Minibinder design against a Cyanobium RodZ domain-containing protein

Target sequence: MLGLPQLLSRRSLPVVDRSPVPTVGQRPLPAILATLRLEARGGQSWVRVERLEGEKVLDTILEPGQSRELALGSGLKIRSGRPDLLYVAVGTSRPQPIGGVSDLDWYEFRP

Starting minibinder: QFTKMERFALEMAYDELGEGASREEVRRFFAERYRAPPTPYPTPEAMADAMAEKLEAFREEQRRAQ

Predicted starting complex, target first:
């Protein structure tokens, strides 16, 4: 089939997940090392970031093309005045808008 | 009543500044965050003045809700 990649034999190579299977899940170490990247695209975005425990991490206006990188830690919550212009990526994930123009409430990012 | 955008901004200001911030601190908070203010505000100063006044009404709303 056209969808089968030639590289199937390589997928088991160096990407073997060394993390223990948590309860059947992962331990929080990968989440502690993960980063959350914020970028404003297309316009200004007021962004507020707090730890889930309440500590303010960031409150700023990102201009188009400005970005910030934050440790995810035990979890963050993020709110924006222009959620449609605030692009968020955790780890190596593809950046995506945090929400639509009306999504002005908190978004939680947990390990 | 407050528009959705105004309510967002007022909630953020209330959480950050509480009830003890001076009027000048409140104005500065809004002016810094709305350097290109939305309609109908023609300037950051006009928006900051309006939002500082609306914050007083918002504080009263919050006190009544408790």
């Amino acid at each position: 089939m056209l969808g089968l990649p030639q590289l199937l034999s390589r997928r088991s190579l160096p990407v073997v997940d060394r993390s223990p299977v948590p309860t059947v899940g992962q331990r929080p170490l990968p989440a502690i090392l993960a980063t959350l990247r914020l970028e404003a695209r297309g316009g200004q975005s007021w962004v507020r970031v707090e730890r889930l425990e309440g500590e303010k991490v960031l409150d700023t206006i990102l201009e188009p093309g400005q970005s910030r990188e934050l440790a995810l830690g035990s979890g963050l919550k993020i709110r924006s005045g222009r959620p449609d212009l605030l692009y968020v990526a955790v780890g190596t994930s593809r950046p995506q808008p945090i929400g639509g123009v009306s999504d002005l409430d908190w978004y939680e990012f947990r390990p | 009543q407050f528009t959705k955008m105004e309510r967002f901004a007022l909630e953020m200001a209330y959480d950050e500044l509480g009830e003890g911030a001076s009027r000048e601190e409140v104005r500065r908070f809004f002016a810094e965050r709305y350097r290109a203010p939305p309609t109908p505000y023609p300037t950051p100063e006009a928006m900051a003045d309006a939002m500082a006044e609306k914050l007083e009404a918002f504080r009263e709303e919050q006190r009544r809700a408790q």

All structures and binding effects described here were computed and, however plausible, are only predictions.

Round 1. F8L+E11D was expected to reduce affinity relative to the starting design. Both positions lay on the binder's first helix, where F8 rested against the target's W46, R79, S80, G81 and L104, and E11 formed a salt bridge with target R79. The variant could not be placed reliably on the target. Leucine may have filled the ring's space poorly, and aspartate may have been too short to reach R79. The starting design remained the current lead.

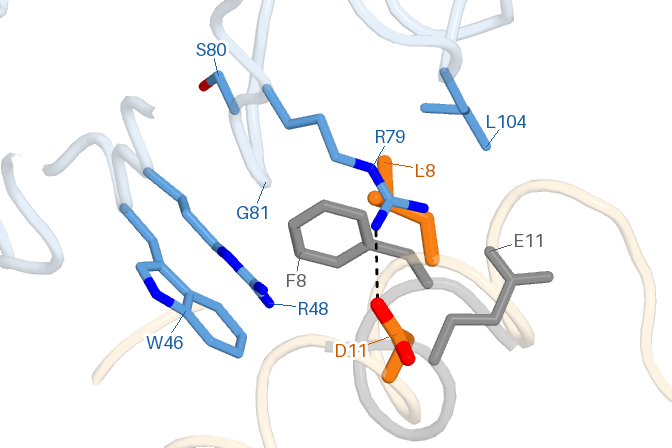
F8L+E11D near target W46, R79, G81 and L104, with old side chains in gray, new ones in orange and target residues in blue. Here and below, any dashes link polar atoms that lie close in one sampled model; only those that persist from model to model count as bonds in the text.

Round 2. The swaps K4L+E32A were predicted to diminish binding. In the current lead, K4 on helix 1 only grazed the target's S102 and L104, and E32 on helix 2 grazed its I61. Losing such light contacts did not readily explain why the variant had no dependable binding mode. Both swaps were dropped.

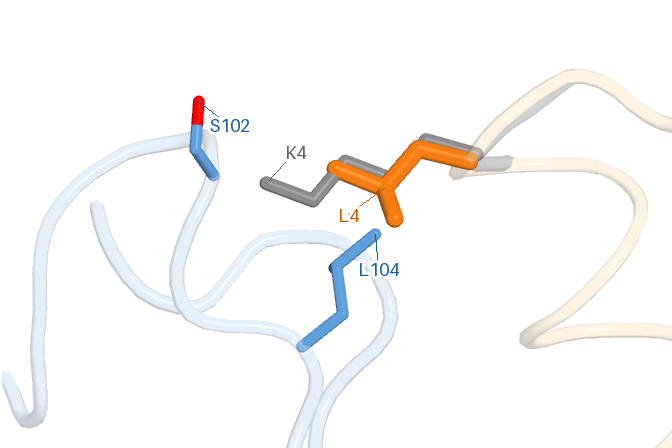
K4L beside target S102 and L104, with the variant overlaid on the earlier design's pose.

Round 3. For E11R+E32R, a large reduction in affinity was expected, and the pair was discarded. Both swaps turned a negative charge positive. At binder position 11, this replaced the salt-bridge partner of target R79 with another arginine, so repulsion was a plausible cause. No trustworthy complex emerged to show this, and the change beside target I61 could also have contributed.

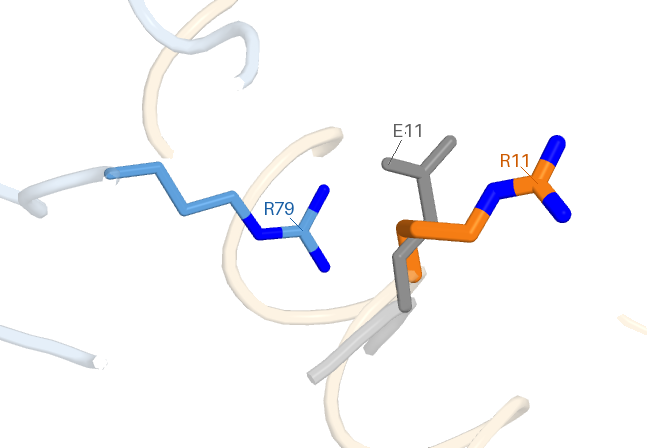
E11R and the target's R79.

Round 4. F8Y+D15E was predicted to diminish binding sharply and was not kept. Binder D15, on helix 1, had formed a salt bridge with target R48 while lying near the like-charged E50. Glutamate kept that charge on a longer arm, and tyrosine added a hydroxyl to the closely surrounded ring at position 8. With the variant's placement uncertain, a poor fit for either addition was only a guess.

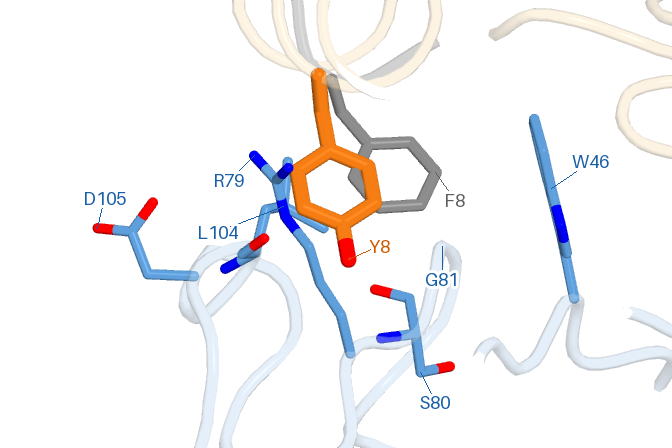
F8Y among target W46, R79, S80, G81 and L104, with the variant superimposed on the earlier design's pose.

Round 5. E16S+P37F was expected to enhance affinity greatly, and it became the current lead. On helix 1, E16 had made salt bridges with the target's R48 and K56 but sat close to its acidic D59. The neutral S16 instead hydrogen-bonded to R48 and D59. In the binder's loop, P37 had made no lasting contact, whereas F37 lay against target W46 and G81.

The interface shifted elsewhere too. Binder A36 met target Q44 and formed a backbone-to-backbone hydrogen bond with W46, and binder M5 reached target L104. The binder gave up the salt bridges from D15 to R48 and from R33 to D59, along with Y34's contact with W46. A better-seated loop and relief of charge repulsion probably outweighed these losses, though neither swap could be credited alone.

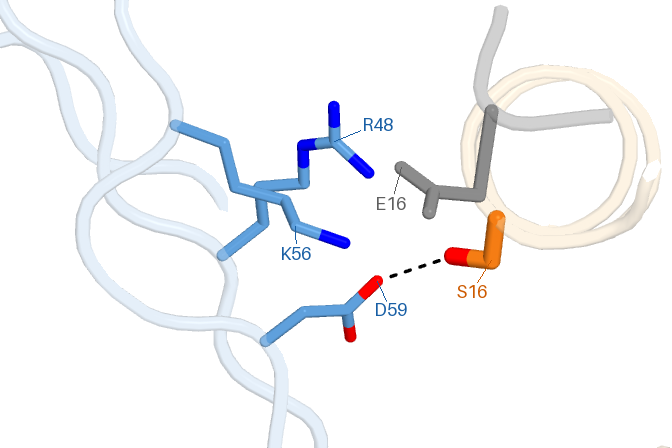
E16S with target R48, K56 and D59.

Round 6. A steep drop in binding was predicted for A13Y+R35T+P38D, so the current lead stood. Binder A13 had brushed target W46, but Y13 found no consistent partner. In the loop, T35 hydrogen-bonded to target Q44, which R35 had only skimmed, while A36 lost its contact with Q44. P38 had leaned on target R82, and D38 touched V101 instead. Removing the rigid proline may have unsettled the loop, at a cost that the new hydrogen bond did not repay.

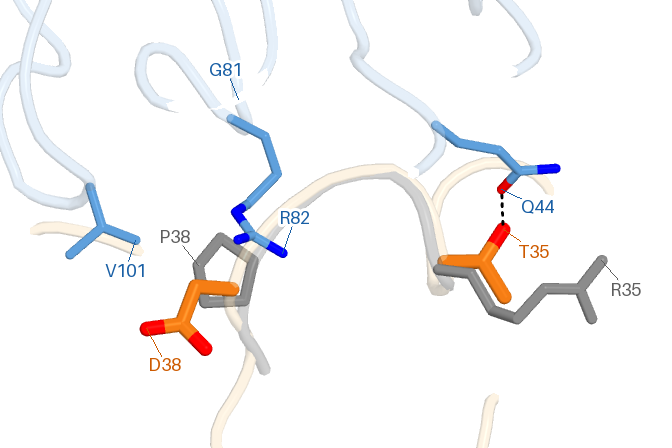
P38D and R35T near target Q44, G81, R82 and V101.

Round 7. F8L+D15S+A36L was expected to reduce affinity severely and was set aside. No reliable arrangement was found for the complex. Binder D15 had only a marginal contact with target R48 by then, so the other swaps were likelier causes. F8L again removed the ring between target W46 and L104. A36 sat against target Q44, W46 and I61 with its backbone bonded to W46, a close approach that may have left no room for leucine.

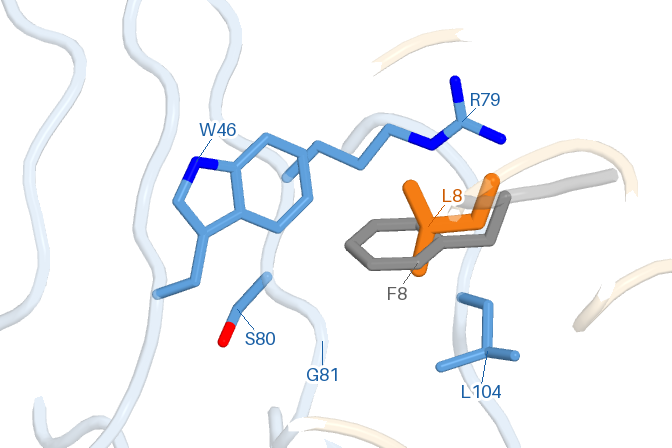
F8L amid target W46, R79, S80, G81 and L104.

Round 8. With M5E+R59Y, binding was predicted to get a boost, and this variant took over as the current lead. On helix 1, E5 lay against target L104 as M5 had, presumably through the nonpolar part of its side chain. Binder position 59, on helix 3, made no regular contact with the target before or after. Binder S16 lost its hydrogen bond to target R48. The contacts did not explain the gain.

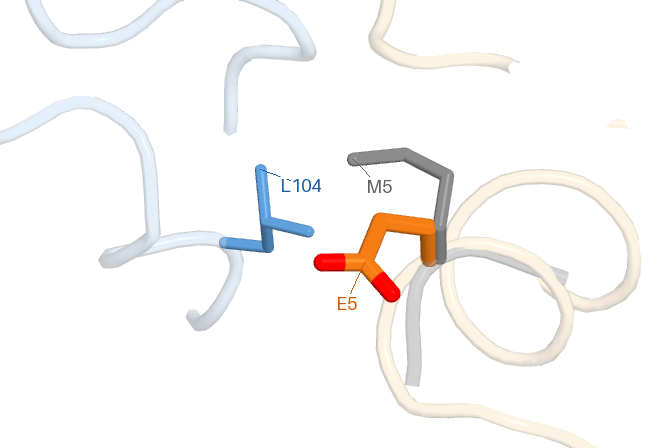
M5E next to target L104.

Round 9. E11M+R33K was expected to reduce affinity, leaving the current lead unchanged. On helix 2, K33 stayed against the target's W46 and I61, as R33 had. M11, however, could not form the salt bridge with target R79 and hardly reached it. That lost charge pair was the most visible explanation, although lysine may also have covered W46 less well than arginine's flat guanidinium group.

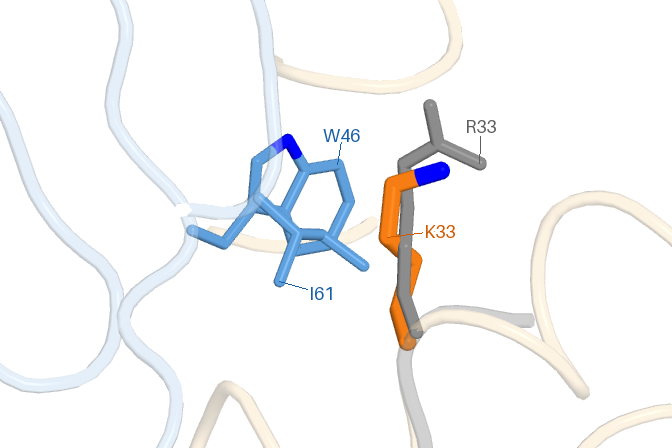
R33K against target W46 and I61.

Round 10. The pair R33M+P38H was predicted to diminish binding substantially and was dropped. M33 preserved the contacts with target W46 and I61 but lacked arginine's charge. H38, like D38 before it, lay against target V101 in place of R82, and binder A36 lost its backbone hydrogen bond to W46. This again suggested that proline helped to hold the loop in shape, though the swap at position 33 could have shared the blame.

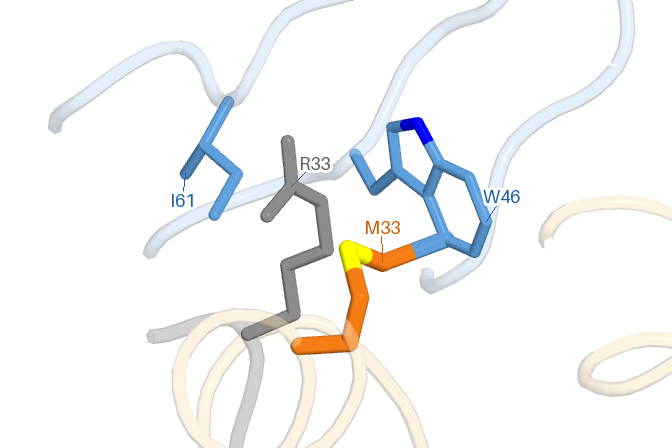
R33M alongside target W46 and I61.

Round 11. Affinity was expected to fall steeply with K4L+A36F+F37W, and none of the swaps was retained. Binder K4 had by then been hydrogen-bonding to the backbone of target S102, which L4 could not do, though it still touched L104. F36 kept target Q44 and I61 but lost S45 and W46, including the backbone bond. W37 met W46 and G81 as F37 had. Binder P38 moved from target R82 to L104, and binder R33 left I61. The bulkier residues seemed to have pushed the loop out of position.

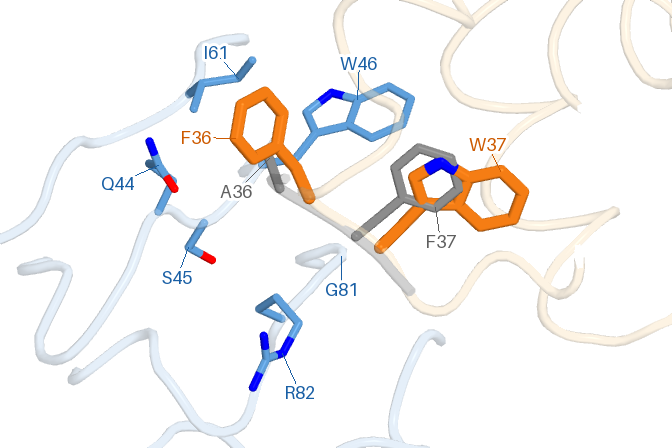
A36F and F37W with target Q44, S45, W46, I61 and G81.

Round 12. K4R+F29Y+F37Y was predicted to diminish binding strongly, and the current lead was kept. R4 exchanged lysine's contacts with the target's S102 backbone and L104 for a salt bridge with D105. Y29 on helix 2 still touched target W46, and Y37 still touched W46 and G81. The new hydroxyls may have been costly to bury, or the salt bridge a poor trade, but the contacts did not distinguish these possibilities.

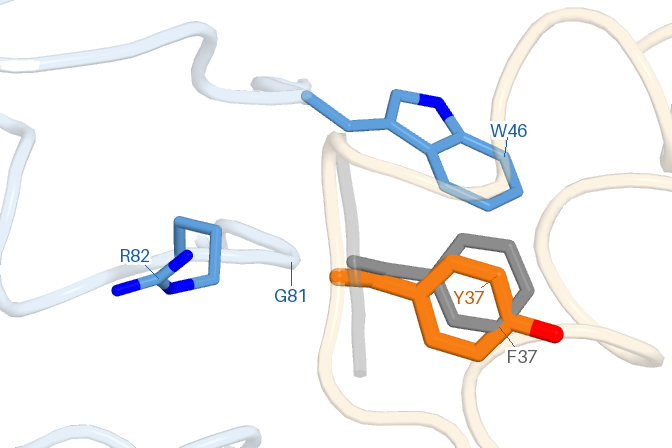
F37Y near target W46, G81 and R82.

Round 13. S16N+R33M was expected to reduce affinity markedly and went no further. The modelled complex was too uncertain to give contacts. Binder S16 had hydrogen-bonded to target D59, and the larger asparagine may not have matched that geometry. Methionine once more replaced the arginine covering target W46 and I61, so either swap could have been responsible.

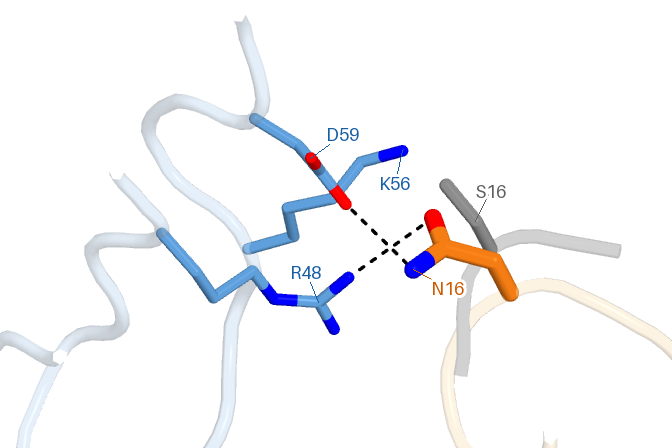
S16N beside target R48, K56 and D59.

Round 14. Much weaker binding was predicted for F8M+E11I, which was also left behind. The variant settled into no clear position on the target. Both new residues were hydrophobic, but methionine lacked the flat ring that had fitted between target W46 and L104, and isoleucine could not pair with the charge of target R79. Nonpolar character alone appeared insufficient on this stretch of helix 1.

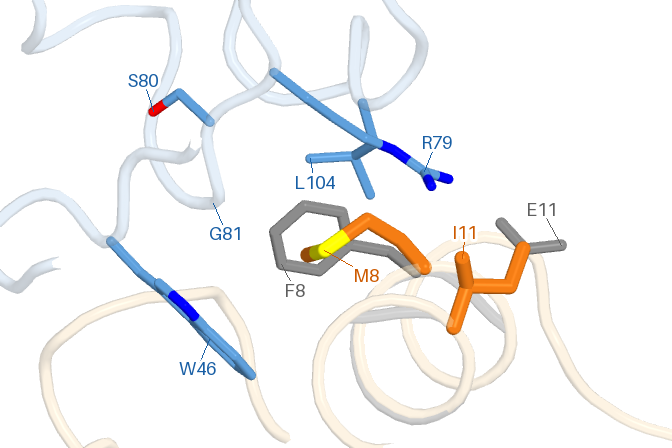
F8M+E11I near target W46, R79, G81 and L104, with the variant placed on the earlier design's pose.

Round 15. D15W+P42K+A46E was expected to enhance affinity and became the current lead. Binder D15 had rested against target R48, close to the like-charged E50. W15 removed that pairing of negative charges and spread across target R48, R79 and W106. An indole ring suits such neighbours, since it can lie against both arginines and aromatic rings. Binder positions 42, in the loop, and 46, on helix 3, stayed clear of the target. D15W was therefore the likeliest source of the gain, although it was never tried alone.

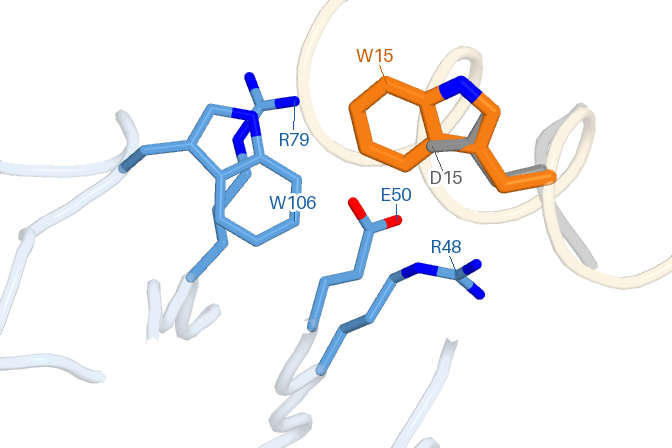
D15W among target R48, E50, R79 and W106.

Round 16. The swaps K4N+E11A+F29Y were predicted to diminish binding considerably and were not adopted. The shorter N4 lost lysine's hydrogen bond to the backbone of target S102 and only grazed L104. A11 gave up the salt bridge with target R79. Y29 remained against target W46, and binder A36 picked up a contact with I61. The loss of polar anchors on helix 1 probably dominated.

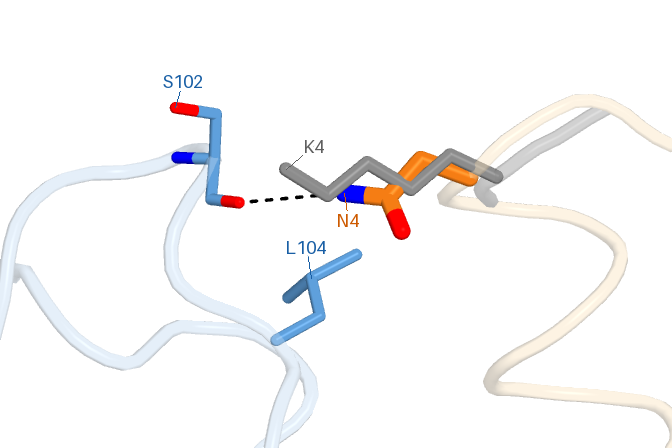
K4N near target S102 and L104.

Round 17. A large reduction in affinity was expected from K4R+R33I, so the current lead held. The variant had no credible docked arrangement. Arginine at binder position 4 had already failed to keep the bond to target S102 in round 12, and the short, branched isoleucine may have been unable to span target W46 and I61 as R33 did.

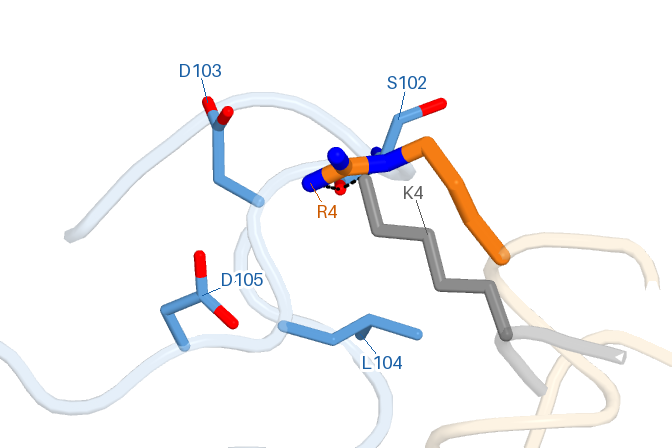
R4 from the K4R swap, with target S102, D103, L104 and D105.

Round 18. A9L+E32S was predicted to diminish binding greatly and was discarded. On helix 1, L9 pressed against target W46, which A9 had only brushed, while S32 kept a faint contact with target I61. Binder F37 moved off W46 and onto L104, binder E5 lost L104, and binder A36 gained I61. Leucine appeared to have crowded F37 away from W46, so one added contact may have disturbed better ones.

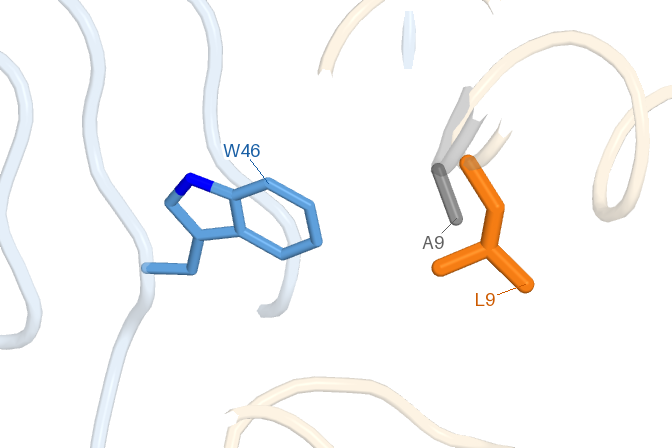
A9L against target W46.

The best design overall was the lead from round 15, which carried M5E+D15W+E16S+P37F+P42K+A46E+R59Y. It was expected to have much higher affinity than the starting design, and its interface was modelled with confidence.

Final minibinder: QFTKEERFALEMAYWSLGEGASREEVRRFFAERYRAFPTPYKTPEEMADAMAEKLEAFYEEQRRAQ

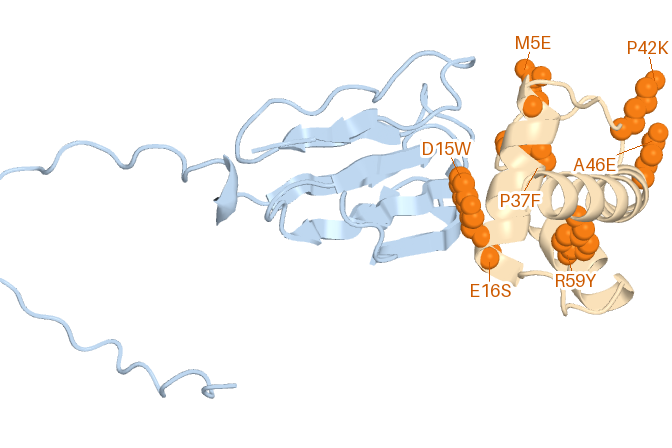
The whole final complex, with the target in pale blue, the binder in pale orange and side chains that differ from the start as orange spheres.

The predictions favored a binder built around the target's strand residue W46, enclosed by F8, M12, F29, R33 and F37. They favored phenylalanine at binder positions 8, 29 and 37, arginine at 33 to cover target I61 as well, and a small residue at 36 whose backbone could bond to W46. On helix 1, they favored lysine at 4 for the target's S102 backbone, glutamate at 11 for R79, and tryptophan at 15 across R48, R79 and W106. Glutamate at 5 was accommodated against target L104, and serine at 16 suited the neighbourhood of target D59.

The predictions argued against extra bulk at binder positions 9 and 36, tyrosine or other replacements for the interface phenylalanines, loss of the proline at 38, and any of the tested departures from K4, E11 and R33. They also suggested keeping acidic side chains away from the target's E50 and D59. Because every round combined swaps, these preferences for single positions remained inferences.